The target was a methyltransferase domain-containing protein from Actinomycetes.

Target sequence: MPTPLPPPPDQPHQPQAHQPHQARLIAESFGTDAERYDRARLRYPDALVSRITESVPGPPEPDILDVGCGTGIAARQFLAAGGRVLGVEPDARMAELARRLGVDVDVARFEEWDPAGREFDAVVAGTAWHWIDPVAGAAKAARVLRPGGRLAPFWHVFQLPPRLAQAVADLCERVLPDAPFDFRSALTRPALATSQTLFDKAADGIRKAGGFGEPEQWRYDWEHTYTRDEFDQMPTQGAFTRVPPDRLAQVLEGVGAAVDAMGGTFTMPYTTVAVTATRNGASGTGP

Starting minibinder sequence: MLDLTLPDDQGLLAMVEVKRPGKKPMLLNHDAIVKTGEQGEAAIEEAVRPLYKLYPDADIMVFAHPVFLHPDDPFDFTELPGDPTVVPVKKPR

Backbone model:
Amino acid sequence: MPTPLPPPPDQPHQPQAHQPHQARLIAESFGTDAERYDRARLRYPDALVSRITESVPGPPEPDILDVGCGTGIAARQFLAAGGRVLGVEPDARMAELARRLGVDVDVARFEEWDPAGREFDAVVAGTAWHWIDPVAGAAKAARVLRPGGRLAPFWHVFQLPPRLAQAVADLCERVLPDAPFDFRSALTRPALATSQTLFDKAADGIRKAGGFGEPEQWRYDWEHTYTRDEFDQMPTQGAFTRVPPDRLAQVLEGVGAAVDAMGGTFTMPYTTVAVTATRNGASGTGP
Amino acid sequence: MLDLTLPDDQGLLAMVEVKRPGKKPMLLNHDAIVKTGEQGEAAIEEAVRPLYKLYPDADIMVFAHPVFLHPDDPFDFTELPGDPTVVPVKKPR
């Protein structure tokens, strides 16, 4: 029989408001903010992580910089692959969680971050590079990479299955008719083709910065099968946190019903795309 | 193009639990605009109250927590230090 809290000296006859420790216990039933964030974040393909770590010359423990590391999802995968990882993250609270999860982090915006003479075999960025000036970011990456090292920002691209995409679009148009966001276009257009602008900006930034070979794209197709319960709690549609809670509740109910109509699960196809280049050698010429 | 640039501002996150008989609790997040303290809590309460029209028999609990809204990832927020505050939500007549 549980006694979850030591009693405070004088607890019981408060007005309708909960006591602070009781409020914390109830909030912890949602999970911590960090745990909820970490559960919702997608991991990256192991083949991508391995290819990056194997593509660099030098010792078996490559030095890896994870730009915009957040809570350290990618960083922890590179650590598990045998890398020595440093994250750079401007949000001190995200960095604190990443540190608790075993990632060394410097708190800084990448553009203002001081390398302090450190050099790296790889510079990576999981779902973060689009926030950075693509020319200045690539130039800074070139300055901290050893010759033959690799710059590799990467992103996930997904496409809802057509039946689910249609159902969600119809739902959003009905429930959110005044939203300043075109849900149908966003949910139904070809996601990979649309994302080429993002990839082209990163590649063009690398070319303009100089110091790299020609950028290339690495693509990894994978999938994740969602249950209704996994999907209806996912904060995967950031625009939805901006709508009124009663409308959001209706959207979540409708999405759940659409997944139920599909048999209670659906499979989301993903493509992870890296835009990547090798840092040129120090001489670049002759024997 | 699902990406929205969110301001890198402080706000209040309403953590809302809607418990209905025989169903998994529904967990909702709603950003308070750029208000904190009593003004932010009042804005959250006003935003959340219509849930009782949709779910008149639900047990609804609301907690407000100060957050940073991170602009680099639309699913990204960081809780600020401190305990969440219970926001009273008046059930409509």

All structures and effects on binding described here were predicted by computation, and none was measured.

The first variant combined F63M and T78M, in binder strands 3 and 4, and ranked far better than the starting design, which had no reliably predicted position on the target. Met63 now packed against target Phe30, and Met78 against target Trp131. Flexible, nonpolar methionine can mould itself to an aromatic ring, which may explain the gain, although neither substitution was tested alone. This variant became the current lead.

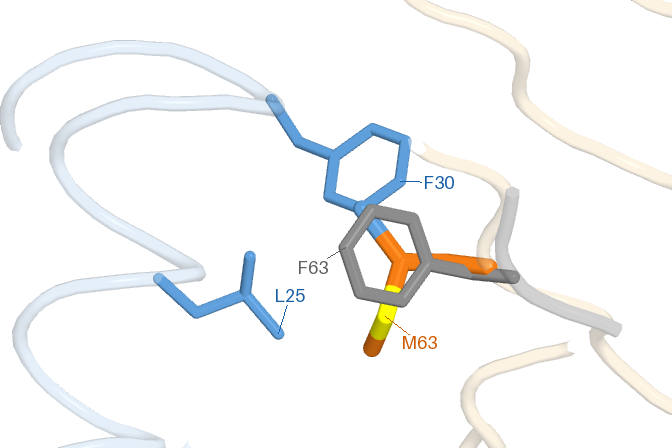
F63M near target Leu25 and Phe30, with the earlier binder laid onto the new pose (old side chain gray, new one orange, target residues blue). Here and below, any dashes link polar atoms that lie close in one sampled model; only those that persist from model to model count as bonds in the text.

M26Q, in strand 2, was predicted to be highly deleterious. Binder Met26 had rested against target Ala249 and Glu253, whereas the variant gave no convincing complex. Glutamine is similar in length, so its polar amide was probably a poor match for this helical surface.

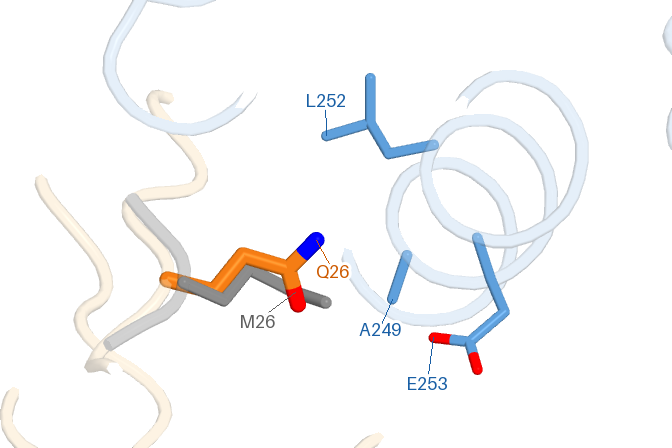
M26Q beside target Ala249, Leu252 and Glu253.

With E17W in strand 1, the design came out far behind in the prediction. Binder Glu17 had formed a hydrogen bond to target Ser29, and with tryptophan the binder could not be placed reliably. The large indole may have been hard to accommodate.

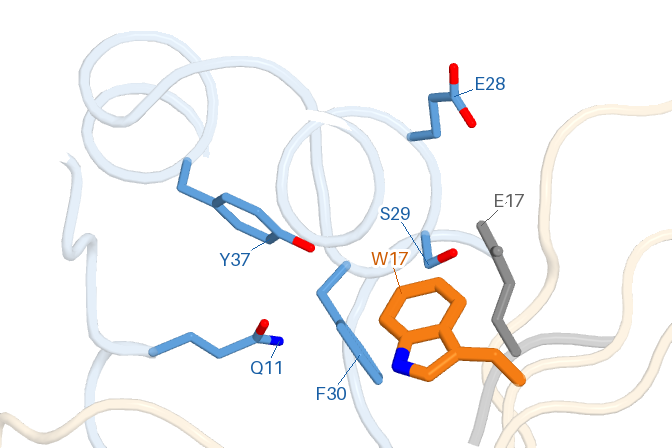
E17W laid onto the earlier design's pose, near target Glu28, Ser29 and Phe30.

A variant pairing H30F in strand 2 with L51G in helix 1 ranked far worse. Binder His30 had hydrogen-bonded to the backbone of target Thr241 and Val243 and touched Pro245, while binder Leu51 covered target Pro245 and Asp246. No dependable pose remained. Phenylalanine cannot make those hydrogen bonds, and glycine removes packing and tends to destabilize helices, so either could have been responsible.

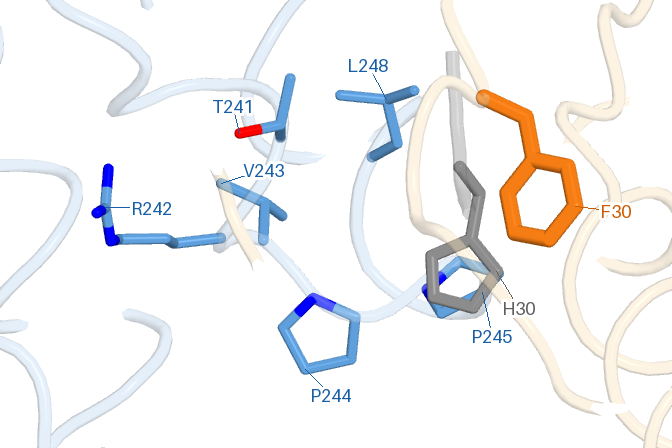
H30F beside the target segment from Thr241 to Pro245.

Together, M61R and F68R in strand 3 and E79P in strand 4 were predicted to be beneficial. In a shifted pose, binder Arg61 lay against target Phe30 and hydrogen-bonded to its backbone, where methionine had only grazed the surface. Binder Pro79 packed against target His21 and Leu25, replacing a glutamate that had sat near the like-charged target Asp91. Binder Arg68 kept contact with target Trp131 but approached another positive charge, target Arg109, so not every change necessarily helped. All three were carried forward in the current lead.

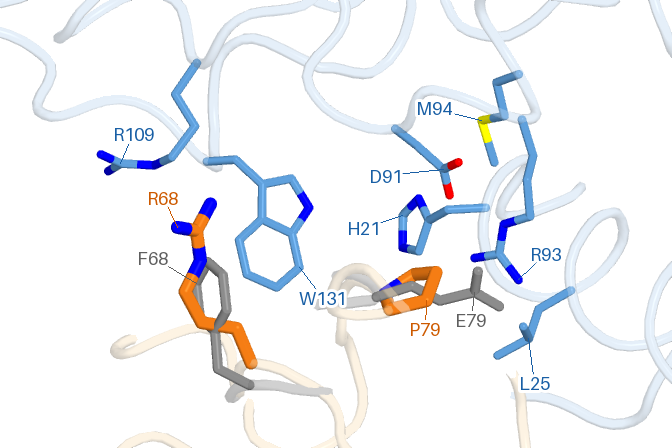
E79P and F68R among target His21, Leu25, Asp91, Arg109 and Trp131.

Combining E17D with the loop substitution D72T gave a variant that ranked worse. Binder Glu17 by now packed against target Phe30, but the shorter aspartate only brushed target Arg24. Binder Thr72 lost the salt bridge that aspartate had made with target Lys201, and the pose moved. Lost reach, lost charge pairing or both could account for the decline.

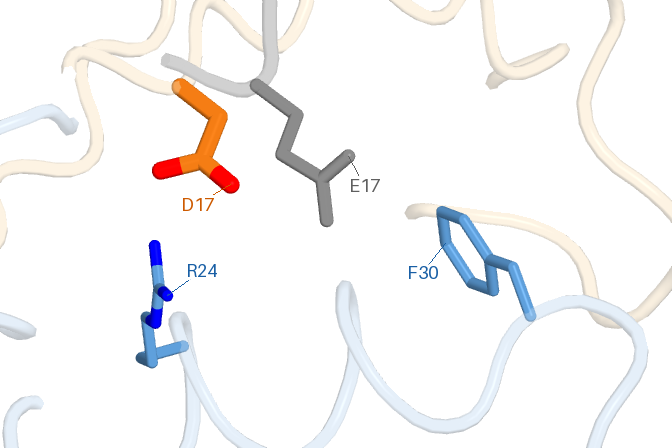
E17D with target Arg24 and Phe30.

H30L on its own was predicted to be damaging. Leucine still touched target Pro245, but the hydrogen bonds to the backbone of target Thr241 and Val243 disappeared and the binder shifted. Consistent with the variant containing H30F, this suggested that histidine's polar ring supplied something that nonpolar packing could not.

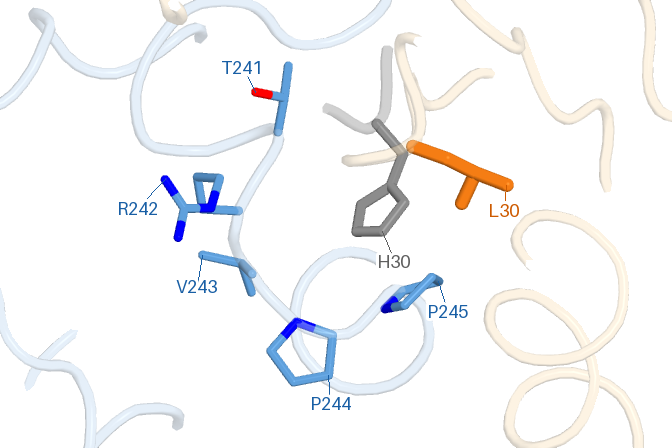
H30L near target Thr241, Val243 and Pro245.

The E17L variant came out behind the current lead in the prediction. Like glutamate, leucine lay against target Phe30, yet the pose changed: binder Met15 left target Leu25, and binder Arg61 left target Phe30. Glutamate's combination of length and charge may have helped to position its neighbours, although its own contact did not explain the preference.

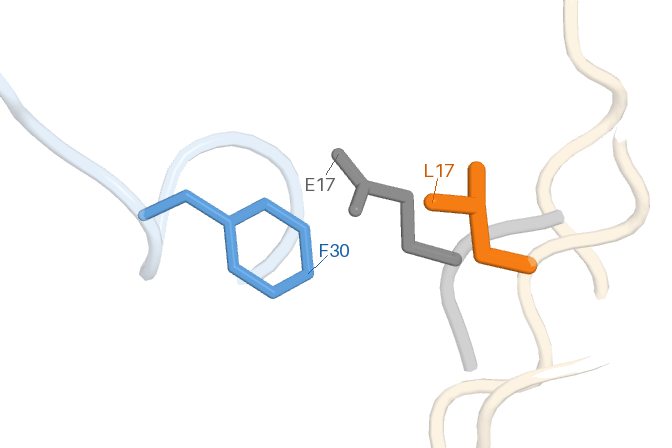
E17L next to target Phe30.

L13G, in strand 1, ranked worse. Binder Leu13 had made only glancing contact with target Leu25, and glycine made no lasting contact, so little was lost directly. The pose nevertheless shifted, separating binder Met15 from target Leu25 and binder Glu17 from target Phe30. Glycine may have loosened the strand that carried them.

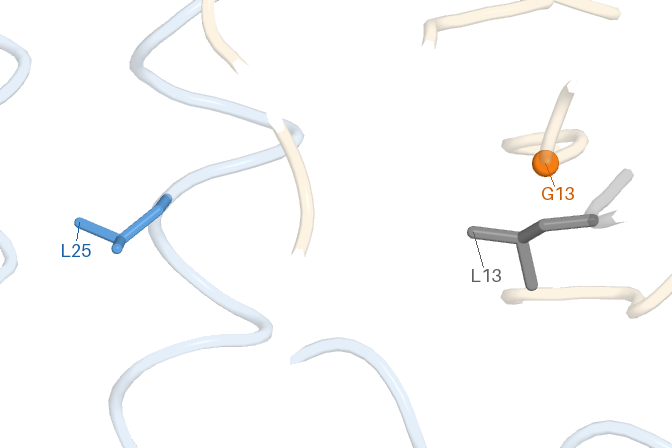
L13G near target Leu25.

The combination of N29K, L51I and M78S was predicted to be severely damaging. Binder Asn29, in strand 2, had hydrogen-bonded with target Thr236 and touched Ile26. Binder Leu51 had packed against target Pro245 and Asp246, and binder Met78 against target Trp131. With an added charge, altered branching and a small polar side chain at these respective sites, no credible pose emerged, and the individual effects could not be separated.

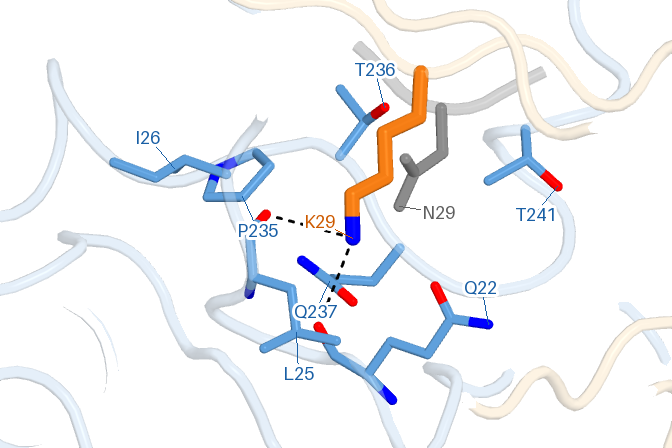
N29K among target Ile26, Pro235, Thr236 and Thr241.

D31L, in strand 2, came out ahead in the prediction. Binder Asp31 had formed a salt bridge with target Arg242. Leucine gave this up but still packed against that arginine, kept the backbone-to-backbone hydrogen bond with target Thr241, and added one from its own backbone to Arg242. The nonpolar stem of arginine can suit leucine, and this packing and the backbone bonding apparently outweighed the charge pair. The variant became the current lead.

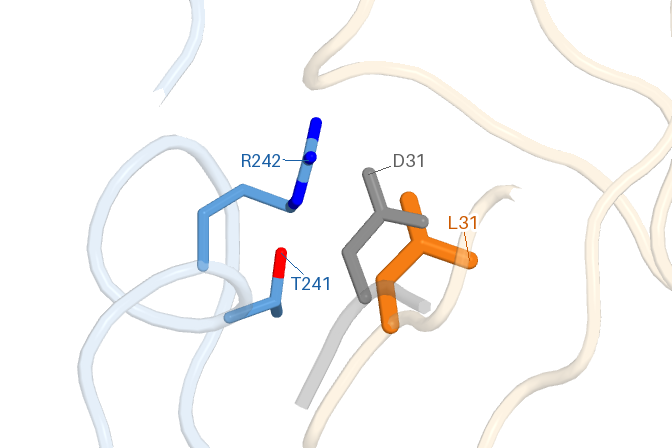
D31L with target Thr241 and Arg242.

The loop substitution K24E was predicted to be neutral and was not kept. Binder Lys24 had formed a salt bridge with target Asp229, whereas glutamate found no stable partner. The bridge may have been worth little, or contacts gained elsewhere may have offset the losses.

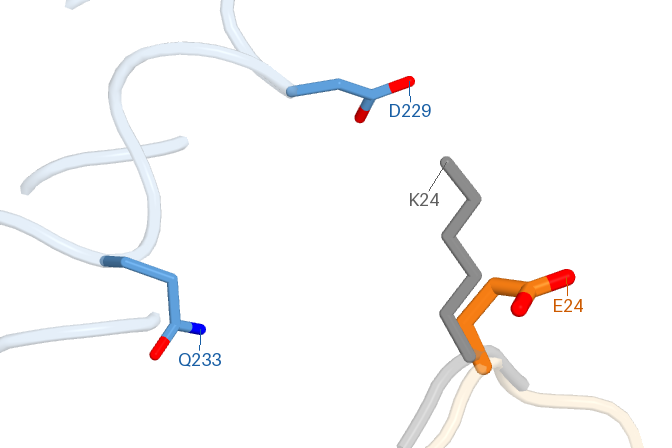
K24E near target Asp229 and Gln233.

A variant carrying M15Q in strand 1 and M78P in strand 4 ranked worse. Binder Met15 had covered target Leu25, Ile26 and Phe30, but in the altered pose glutamine only skimmed Phe30 and Arg36. Binder Pro78 retained methionine's contact with target Trp131 but not with His21. A polar amide probably suited the hydrophobic patch poorly, although proline could also have distorted its strand.

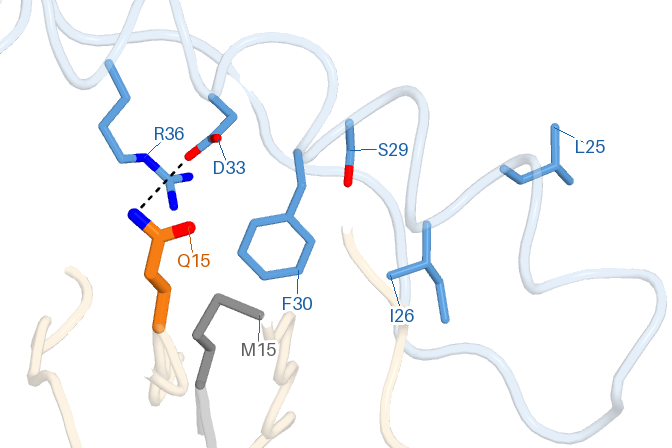
M15Q beside target Leu25, Ile26, Phe30 and Arg36.

P84A, in a binder loop, was predicted to be tolerated, leaving the ranking about the same. Proline had lain at the fringe of target Ser29 and Arg93, and alanine scarcely reached Ser29, so there was apparently little to gain or lose. The current lead kept Pro84.

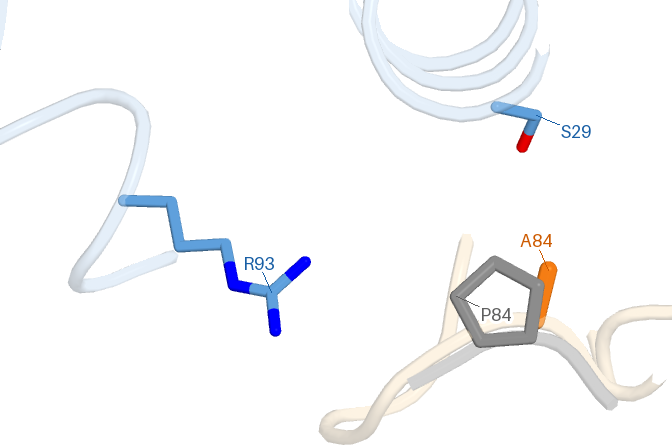
P84A near target Ser29 and Arg93.

With L28V, R61I and D73E, the design came out far behind in the prediction. Binder Leu28, in strand 2, had nestled among target Pro245, Leu248, Ala249 and Leu252, and binder Arg61 had lain against target Phe30. Asp73, in a binder loop, had no persistent target contact. The variant lacked a reliable pose, perhaps because valine was too short for the hydrophobic site, though the other substitutions could have contributed.

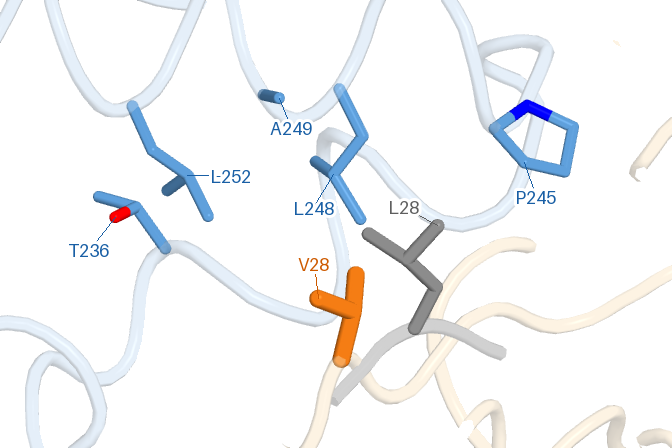
L28V among target Pro245, Leu248, Ala249 and Leu252.

H70N in a loop and F77Y in strand 4 were jointly predicted to be deleterious. Binder His70 had hydrogen-bonded to the backbone of target His130 and packed against both His130 and Trp131, of which asparagine kept only the Trp131 contact. Binder Phe77 had fitted against target Gln22 and Thr241, whereas tyrosine made only marginal contacts as the pose shifted. Either the missing ring or the added hydrogen-bonding hydroxyl might have upset the fit.

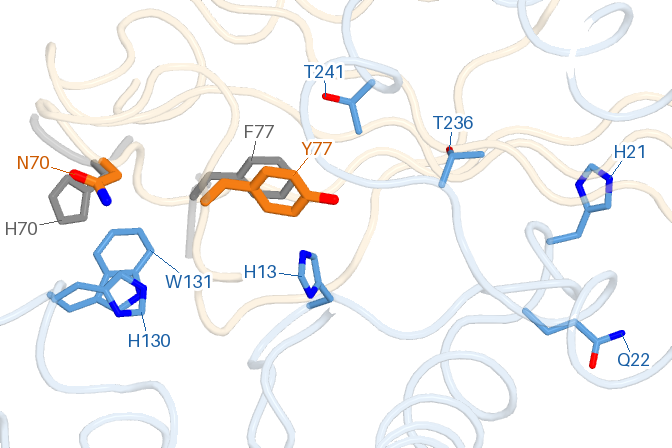
F77Y and H70N with target Gln22, His130, Trp131 and Thr241.

The loop substitution D76N ranked about level with the current lead and was not adopted. Binder Asp76 had hydrogen-bonded to target His130 and leaned on Trp131, while asparagine touched them only lightly. Those contacts may have been dispensable, or new packing between binder His30 and target Arg242 may have compensated.

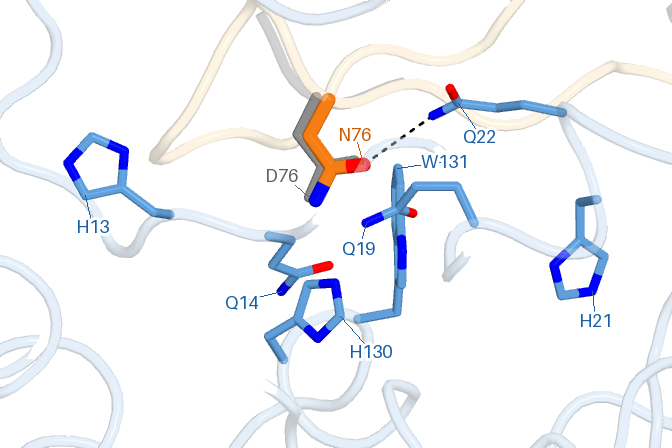
D76N near target Gln14, Gln19, Gln22, His130 and Trp131.

The best design overall carried D31L, M61R, F63M, F68R, T78M and E79P, and it ranked far better than the start, with a confidently predicted interface.

Final sequence: MLDLTLPDDQGLLAMVEVKRPGKKPMLLNHLAIVKTGEQGEAAIEEAVRPLYKLYPDADIRVMAHPVRLHPDDPFDFMPLPGDPTVVPVKKPR

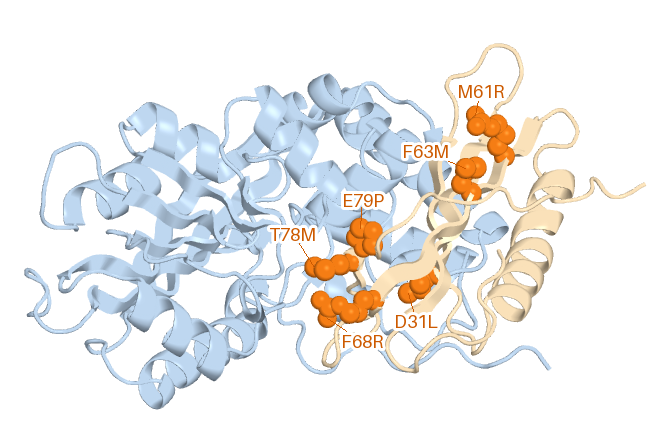
The whole final complex, with the target pale blue, the binder pale orange and the side chains that differ from the start as orange spheres.

The predictions favored a binder that laid nonpolar side chains over several target patches. Binder Met26, Leu28 and Leu51 covered the target helix from Pro245 to Glu253. Binder Met15, Met63 and Pro79, with the long side chains of Glu17 and Arg61, covered the target helix from His21 to Phe30. Binder Met78 and His70 met target Trp131, and binder Phe77 met target Gln22 and Thr241. Many of these positions were changed only in combination, so their individual requirements remained uncertain.

Single substitutions gave the clearest preferences in the binder: methionine over glutamine at 26, leucine over aspartate at 31, glutamate over leucine or tryptophan at 17, and a histidine at 30 able to hydrogen-bond to the target backbone. Binder loop positions 24, 76 and 84 tolerated the changes tried. On the whole, the predictions favored avoiding polar or shortened side chains on the hydrophobic patches, glycine within strands or helices, and nonpolar replacements for binder Glu17 and His30.